# Reading a nanobody interface on a glutaredoxin-like protein

The target is a glutaredoxin-like protein from the fungus Moesziomyces, possibly a single domain of it.

Target sequence: MATKKGAFLTASIDTMIPSLRLLSAQTGRVFKLTLYTGTDCQLCDVMRNEIATAAQHVPLTLATYNIRDDSLDDVHYWRRKYQYDIPVLHLDGQEIFRHRLKAAELVAKLQHARNEK

Starting binder, a 125-residue nanobody: QVQLVESGGGSVQAGGSLRLSCAASGTTLSTAVMGWFRQAPGKEREGVAALKGYNGKTYYADSVKGRFTVSLDNAKNTVYLQMNSLKPEDTALYYCAADYNPVRKELDEESYDYWGQGTQVTVSA

Co-folded model of the target and the binder:
Amino acid sequence: MATKKGAFLTASIDTMIPSLRLLSAQTGRVFKLTLYTGTDCQLCDVMRNEIATAAQHVPLTLATYNIRDDSLDDVHYWRRKYQYDIPVLHLDGQEIFRHRLKAAELVAKLQHARNEK
Amino acid sequence: QVQLVESGGGSVQAGGSLRLSCAASGTTLSTAVMGWFRQAPGKEREGVAALKGYNGKTYYADSVKGRFTVSLDNAKNTVYLQMNSLKPEDTALYYCAADYNPVRKELDEESYDYWGQGTQVTVSA
Repeated sequence: MATKKGAFLTASIDTMIPSLRLLSAQTGRVFKLTLYTGTDCQLCDVMRNEIATAAQHVPLTLATYNIRDDSLDDVHYWRRKYQYDIPVLHLDGQEIFRHRLKAAELVAKLQHARNEK
Repeated sequence: QVQLVESGGGSVQAGGSLRLSCAASGTTLSTAVMGWFRQAPGKEREGVAALKGYNGKTYYADSVKGRFTVSLDNAKNTVYLQMNSLKPEDTALYYCAADYNPVRKELDEESYDYWGQGTQVTVSA
């Protein structure tokens, strides 16, 4: 049984002592990220680690989508779109990074997005 | 901050039509999966219709197939539920939901993180 909440990388969330829902209700935005990834993708593992580091500084959740998993309903759409470009990172459906990312860049990007009107 | 605001609810006699709207702000729906849910008094909330913004696929509960149509207007960043041939059993509070993770069961409320506050639809006999 796969739920959306079961797909989150929760290690970074666990370092934020309050629950994400309580923190979100009290203090501000929790950024919802989706990482398009694939099996046997070393660049994807590197980006995942950088995202985990960024999560120590900015509240976020991460869901992953494995474009090399043929059991996923829409996988052929996303594989056609990203098969030569993984990892690809989205914030709320908008691509913000692909291929490589440093944690500091992600922190700066999310802090800027928090301040936009 | 993703916000979803439903509108278009009201009272109608059986056989009538209503169109619900769900306006999104703080994001675009073209990469989202959107769902319509409903909750009748004393019942659990149930999935009614869903639409994937990125490929246009739609999904419907058996109880509404052929009567309800979900659609997206990208320019207005708004998802619609056109409800035709309404029946008293369609009476419920209707909710719009959205999410950006493409792995999901489209009519399962656990698949959605963003929710509106609901709009009431009442269908009299």

The site on the target spans strands (including Lys32, Tyr36 and Tyr65), a helical stretch (Tyr77, Trp78 and Lys81) and loops (including Asp74, Asp92 and Gly93). The binder approaches mainly through its three variable loops, CDR1, CDR2 and CDR3. Numbering is sequential along each chain, with no antibody scheme.

All structures here are computed, and each mutation's effect is inferred from a prediction of the interface, not measured. Every trial starts from the best design so far and is compared with it.

## 1. What comes of mutating binder tyrosine 54 to arginine and tyrosine 114 to leucine?

The pair underperforms badly in silico and is dropped. In CDR2, Tyr54 hydrogen-bonds to target Asp74 and rests against target Tyr77 and Trp78. In CDR3, Tyr114 lies against target Lys32 and hydrogen-bonds to target Asp92. The variant has no reliable predicted placement, so its contacts are unknown. Losing either aromatic ring could be responsible.

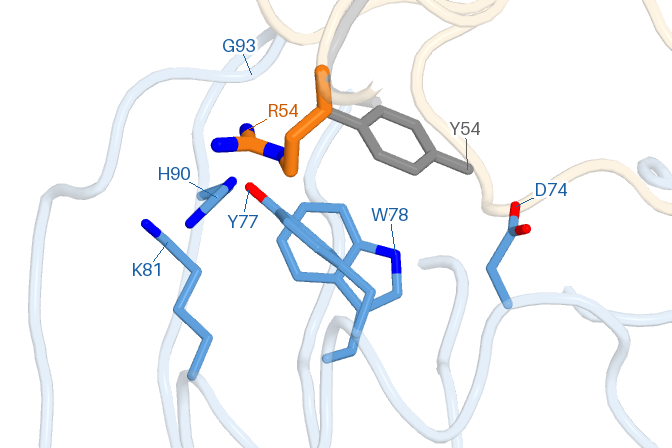
Tyrosine 54 to arginine, laid onto the earlier pose near target Asp74, Tyr77 and Trp78, with the old side chain gray, the new one orange and target residues blue. Here and below, any dashes link polar atoms that lie close in one sampled model; the discussion ignores those that don't recur across predictions.

## 2. How do binder proline 102 to aspartate and aspartate 113 to glutamate fare?

The calculation disfavors them, and the starting design stays. In CDR3, Pro102 nestles among target Tyr36, Tyr65 and Trp78, while Asp113 forms a salt bridge with target Lys32. Again the model cannot place the variant with confidence. Glutamate preserves the charge at 113, so putting a carboxylate among aromatic rings at 102 seems the likelier problem, though neither mutation is tested alone.

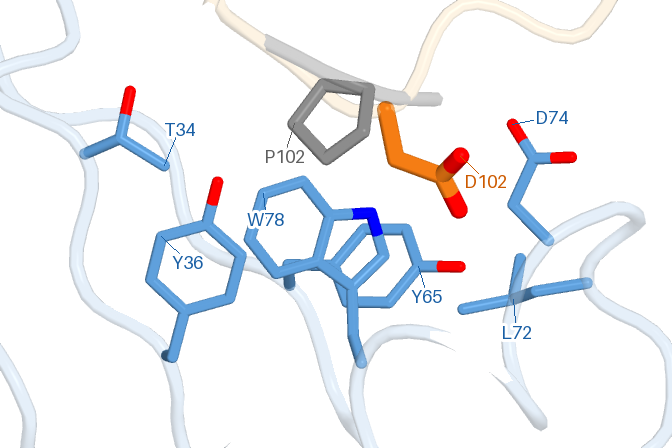
Proline 102 to aspartate, laid onto the earlier pose near target Tyr36, Tyr65 and Trp78.

## 3. What does binder tyrosine 100 to phenylalanine do?

It outperforms the starting design in silico and is carried forward. This CDR3 ring sits against target Asp92 and Gly93 both before and after, and binder Thr31 gains contact with target Trp78. The tyrosine hydroxyl had no hydrogen bond to the target, so removing it may spare the cost of burying an unpaired polar group.

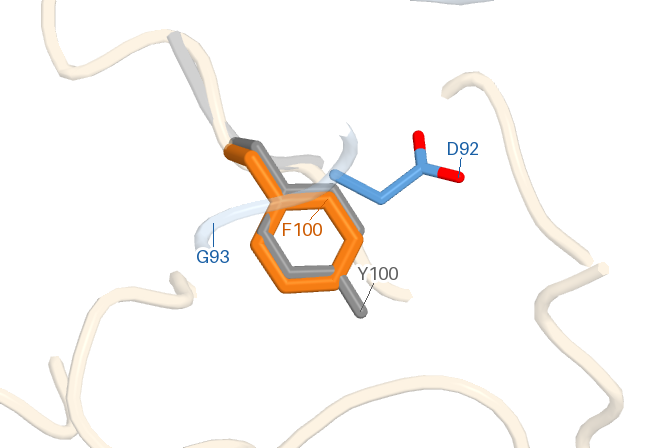
Tyrosine 100 to phenylalanine, beside target Asp92 and Gly93.

## 4. What follows from binder tyrosine 54 to valine with proline 102 to tryptophan?

This variant is strongly disfavored by the calculation and is discarded. Val54 still touches target Asp74, Tyr77 and Trp78 but cannot hydrogen-bond through its side chain. Trp102 meets target Tyr65 and Leu72, giving up target Tyr36 and Trp78. The binder shifts, and its Lys52 and Asn55 lose their polar bonds to target Asp74. Tryptophan may be too bulky for the proline's niche, but either mutation could contribute.

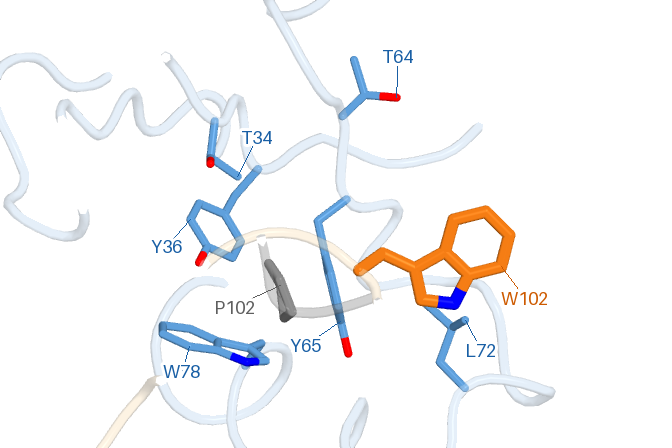
Proline 102 to tryptophan, with target Tyr36, Tyr65, Leu72 and Trp78.

## 5. Where does binder tyrosine 114 to tryptophan lead?

It underperforms the best design so far and is not kept. Tyr114 lay against target Lys32 and Asp92, hydrogen-bonding to the latter. Trp114 only grazes that aspartate, and the binder moves. Being aromatic is apparently insufficient here: tyrosine's shape and hydroxyl seem to fit this spot.

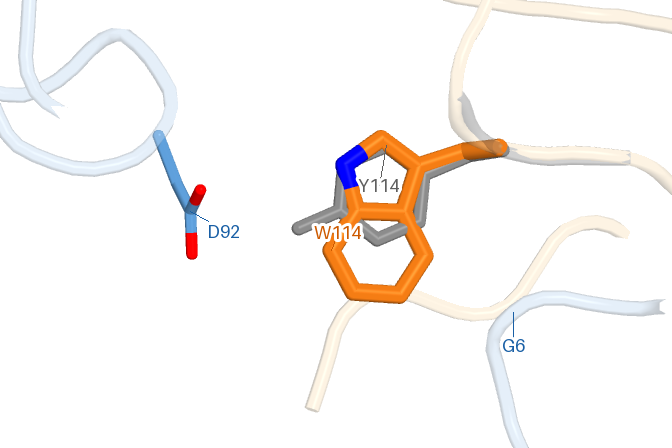
Tyrosine 114 to tryptophan near target Gly6 and Asp92, with the old binder laid onto the new pose.

## 6. How does the binder respond to threonine 31 to asparagine and valine 33 to isoleucine?

The calculation favors the pair, and both CDR1 mutations are adopted. Like the threonine, Asn31 touches target Trp78 and hydrogen-bonds to the backbone of target Gly93, but it also settles against that glycine. Position 33 has no lasting target contact in either form. A snugger fit at 31 is plausible, although isoleucine could help indirectly by supporting the loop.

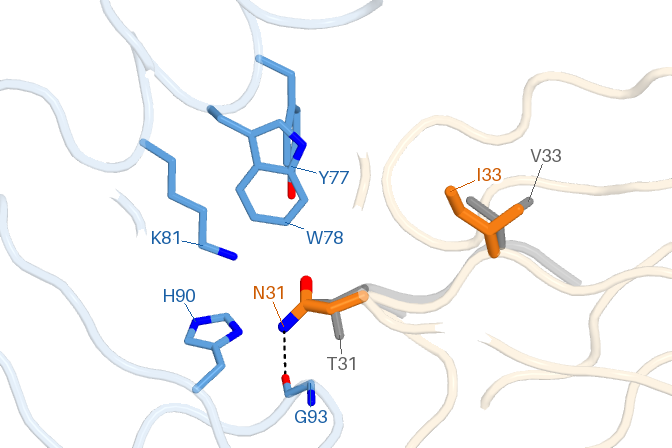
Threonine 31 to asparagine and valine 33 to isoleucine, shown with target Tyr77, Trp78 and Gly93.

## 7. What is the effect of binder threonine 28 to aspartate?

The mutation underperforms in silico and is left behind. Either side chain at this CDR1 position merely brushes target Gln94. Elsewhere, binder Gln1 loses contact with target Arg29, and binder Thr27 with target Gln94. The aspartate may disturb this edge of the interface, but its own contacts do not explain the result.

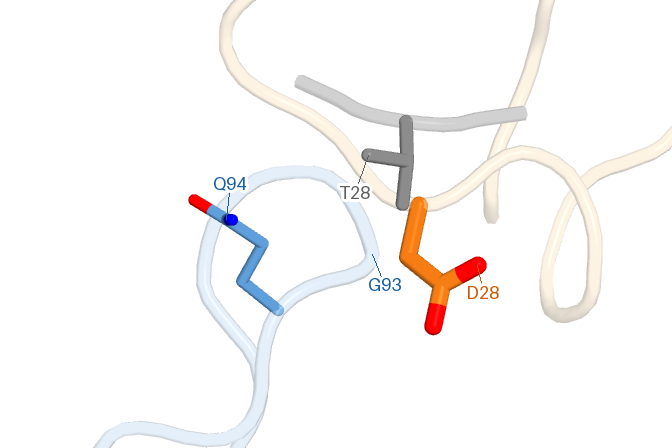
Threonine 28 to aspartate, near target Gly93 and Gln94.

## 8. What about binder asparagine 31 to glutamate with serine 111 to glutamate?

Together they underperform by a wide margin, and neither is retained. Glu31 forms a salt bridge with target Lys81 and a hydrogen bond to target Tyr77. It still touches target Trp78 but abandons target Gly93. Position 111, in CDR3, stays clear of the target. A new salt bridge does not guarantee a better prediction, and the lost backbone bond may matter more.

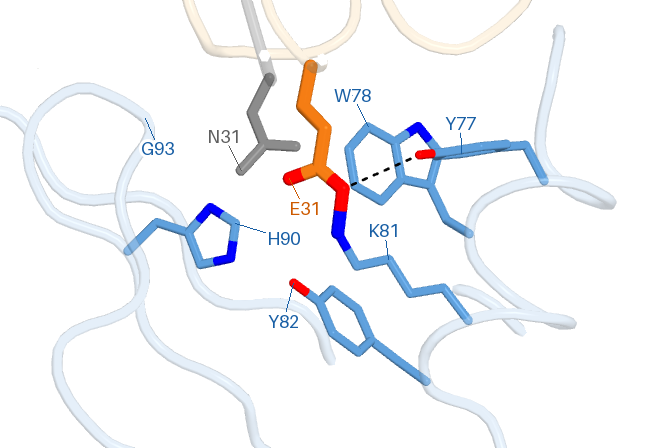
Asparagine 31 to glutamate, among target Tyr77, Trp78, Lys81 and Gly93.

## 9. How does binder phenylalanine 100 to histidine turn out?

The calculation heavily disfavors it, so phenylalanine stays. His100 remains against target Asp92 and Gly93, adding a hydrogen bond to the Asp92 backbone and another from its own backbone to target Thr34. Meanwhile, binder Asn31 and Pro102 both lose contact with target Trp78. With tyrosine also trailing phenylalanine, this position seems to prefer a nonpolar ring.

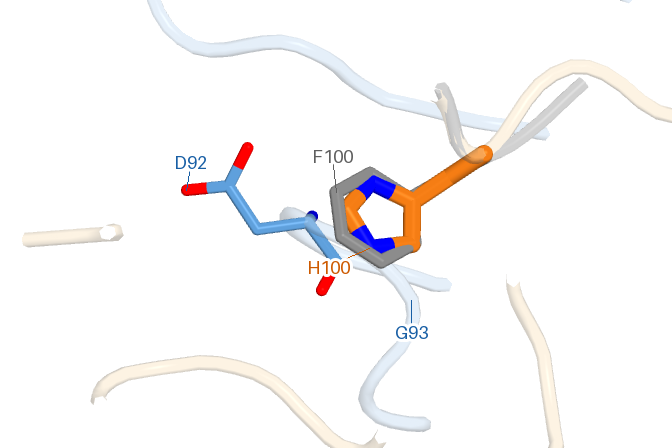
Phenylalanine 100 to histidine, beside target Asp92 and Gly93.

## 10. What results from binder tyrosine 54 to arginine with proline 102 to tyrosine?

The combination falls far short in silico and is rejected. Both original residues touch target Trp78, and Tyr54 also bonds to target Asp74. No dependable pose emerges once they are replaced. Arginine might seem a natural partner for that aspartate, yet both variants carrying it are hard to place. Each includes another mutation, so arginine's share is uncertain.

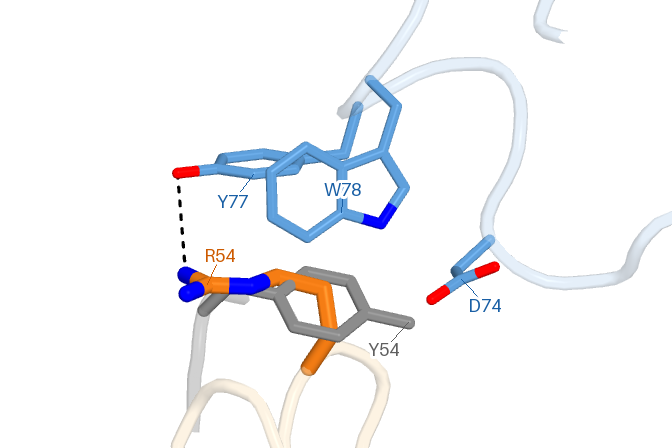
Tyrosine 54 to arginine, with target Asp74, Tyr77 and Trp78.

## 11. What happens with binder asparagine 31 to isoleucine?

Isoleucine is disfavored by the calculation, and asparagine remains. Ile31 still touches target Gly93, but the hydrogen bond to its backbone disappears, as does the contact with target Trp78. Since this mutation comes alone, it supports the inference that position 31 needs a polar group able to donate that bond.

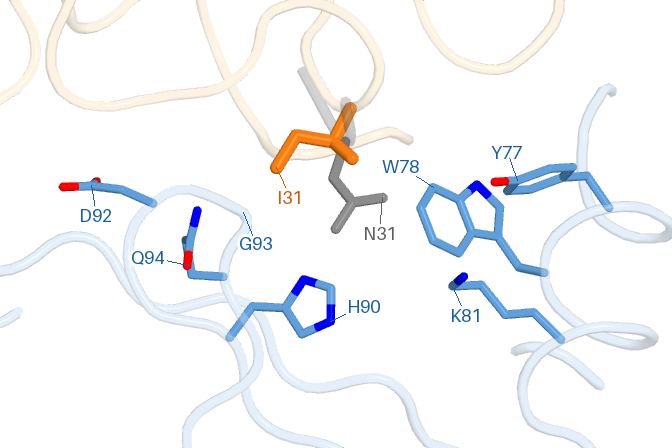
Asparagine 31 to isoleucine, near target Trp78 and Gly93.

## 12. How do binder asparagine 31 to arginine and proline 102 to isoleucine compare?

They greatly underperform the best design so far and are set aside. Arg31 keeps the bond to target Gly93 but leaves target Trp78. Of the proline's aromatic partners, Ile102 retains only target Tyr65. The binder shifts, and its Thr27 loses a hydrogen bond to the backbone of target Asp92. Compact side chains may fit both positions better, though their effects cannot be separated.

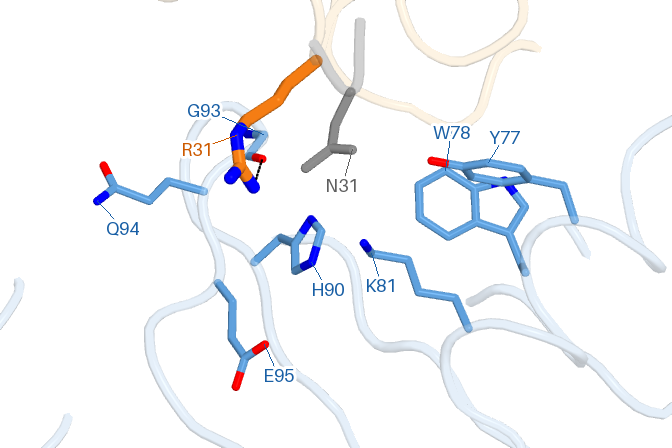
Asparagine 31 to arginine, near target Trp78, Lys81 and Gly93.

## 13. What do binder valine 103 to glutamate and aspartate 108 to arginine bring?

This CDR3 pair outperforms in silico and becomes part of the best design so far. Val103 touched target Tyr65, and the longer Glu103 also reaches target Leu72. Neither residue at 108 steadily contacts the target, and binder Lys52 loses a salt bridge with target Asp73. The added reach or the rearranged charges could help, but the contacts do not settle which.

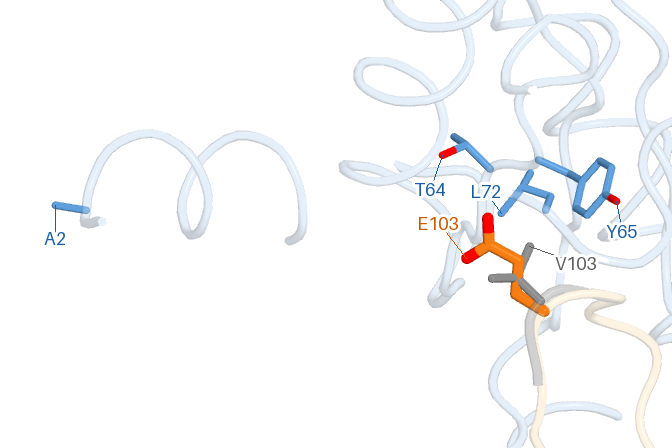
Valine 103 to glutamate, beside target Tyr65 and Leu72.

## 14. What comes of binder tyrosine 54 to phenylalanine and glutamate 103 to valine?

The calculation disfavors this variant, and it goes no further. Phe54 preserves the packing against target Asp74, Tyr77 and Trp78, but lacks the hydroxyl that bonded to Asp74. Val103 keeps target Tyr65 and loses target Leu72. Unlike the hydroxyl removed at binder position 100, this one had a target partner, so its loss probably costs something. The reversal at 103 may contribute too.

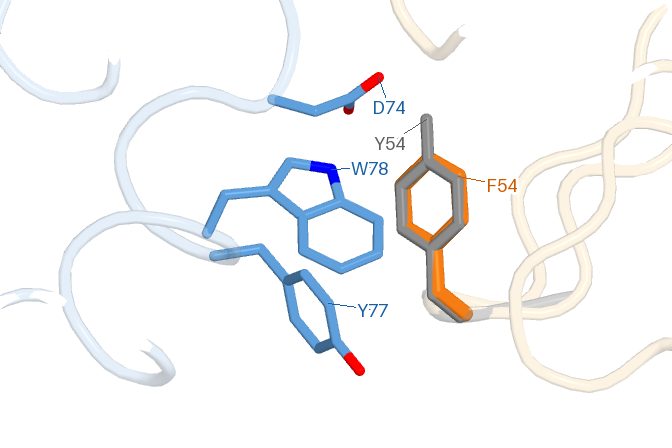
Tyrosine 54 to phenylalanine, against target Asp74, Tyr77 and Trp78.

## 15. How do binder asparagine 31 to threonine and tyrosine 114 to leucine perform?

They underperform in silico, leaving the best design so far unchanged. Thr31 retains target Trp78 and the bond to target Gly93, but no longer packs against the glycine. Leu114 loses tyrosine's hold on target Asp92 altogether. Binder Asp113 gains a salt bridge with target Lys32, which evidently does not compensate. Either mutation may be at fault.

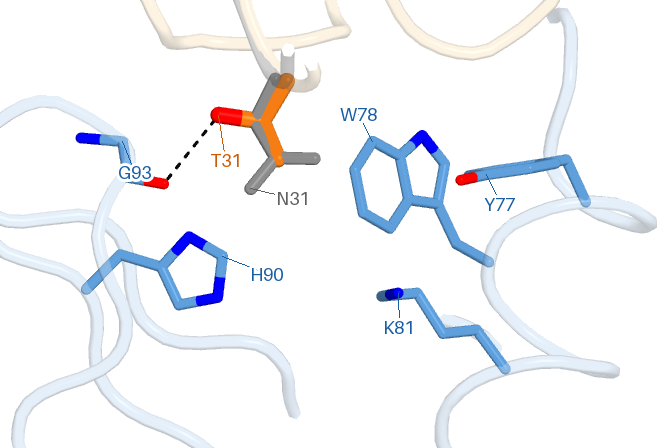
Asparagine 31 to threonine, near target Trp78 and Gly93.

## 16. What follows from binder threonine 28 to proline and glutamate 103 to aspartate?

The calculation finds them about level with the best design so far, which stays in place. Pro28 rests against target Gln94, which threonine only skimmed. The shorter Asp103 keeps target Tyr65 but loses target Leu72. The effects may cancel, or both may be small.

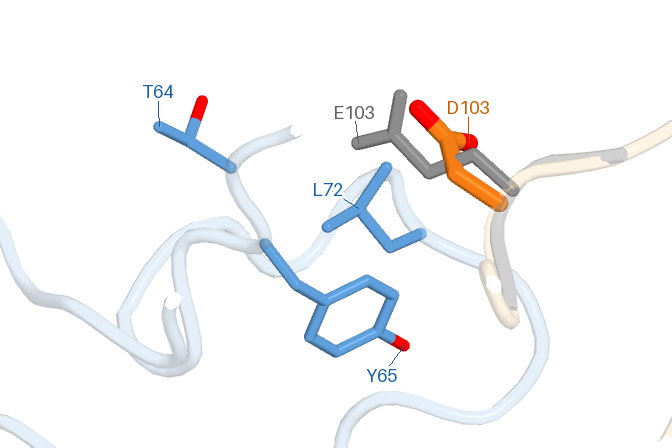
Glutamate 103 to aspartate, near target Tyr65 and Leu72.

## The resulting design

The overall best comes from trial 13. It carries tyrosine 100 to phenylalanine, threonine 31 to asparagine, valine 33 to isoleucine, valine 103 to glutamate and aspartate 108 to arginine. It far outperforms the start in silico, with a confidently predicted interface, though real binding remains unknown.

Final sequence: QVQLVESGGGSVQAGGSLRLSCAASGTTLSNAIMGWFRQAPGKEREGVAALKGYNGKTYYADSVKGRFTVSLDNAKNTVYLQMNSLKPEDTALYYCAADFNPERKELREESYDYWGQGTQVTVSA

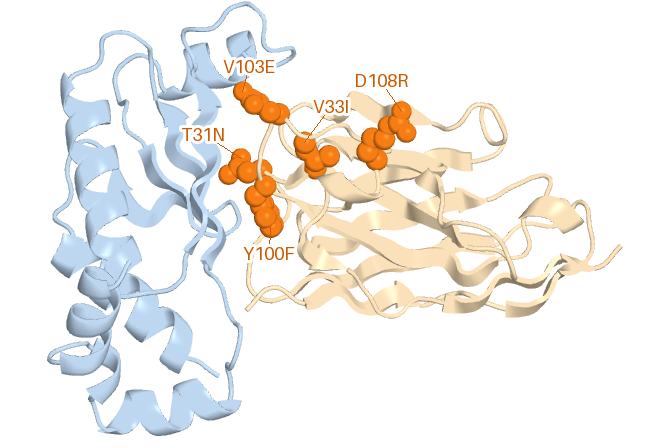
The whole final complex, with the target pale blue, the binder pale orange and side chains that differ from the start as orange spheres.

## What this target wants from a binder

The predictions favor designs with tyrosine at binder position 54, combining aromatic packing on target Tyr77 and Trp78 with a bond to target Asp74, which binder Lys52 and Asn55 also engage. They favor compact proline at 102, among target Tyr36, Tyr65 and Trp78. The evidence for both positions comes from paired mutations.

Around target Asp92 and Gly93, the predictions favor nonpolar phenylalanine at binder position 100, a small hydrogen-bond donor such as asparagine at 31, and tyrosine at 114. An acidic side chain is accommodated at binder position 103, beside target Tyr65.

The calculations discourage polar rings at 100, bulk or charge at 31 and 102, a purely nonpolar side chain at 31, and aspartate at 28. They also warn against trading a well-fitted contact for a new salt bridge or hydrogen bond.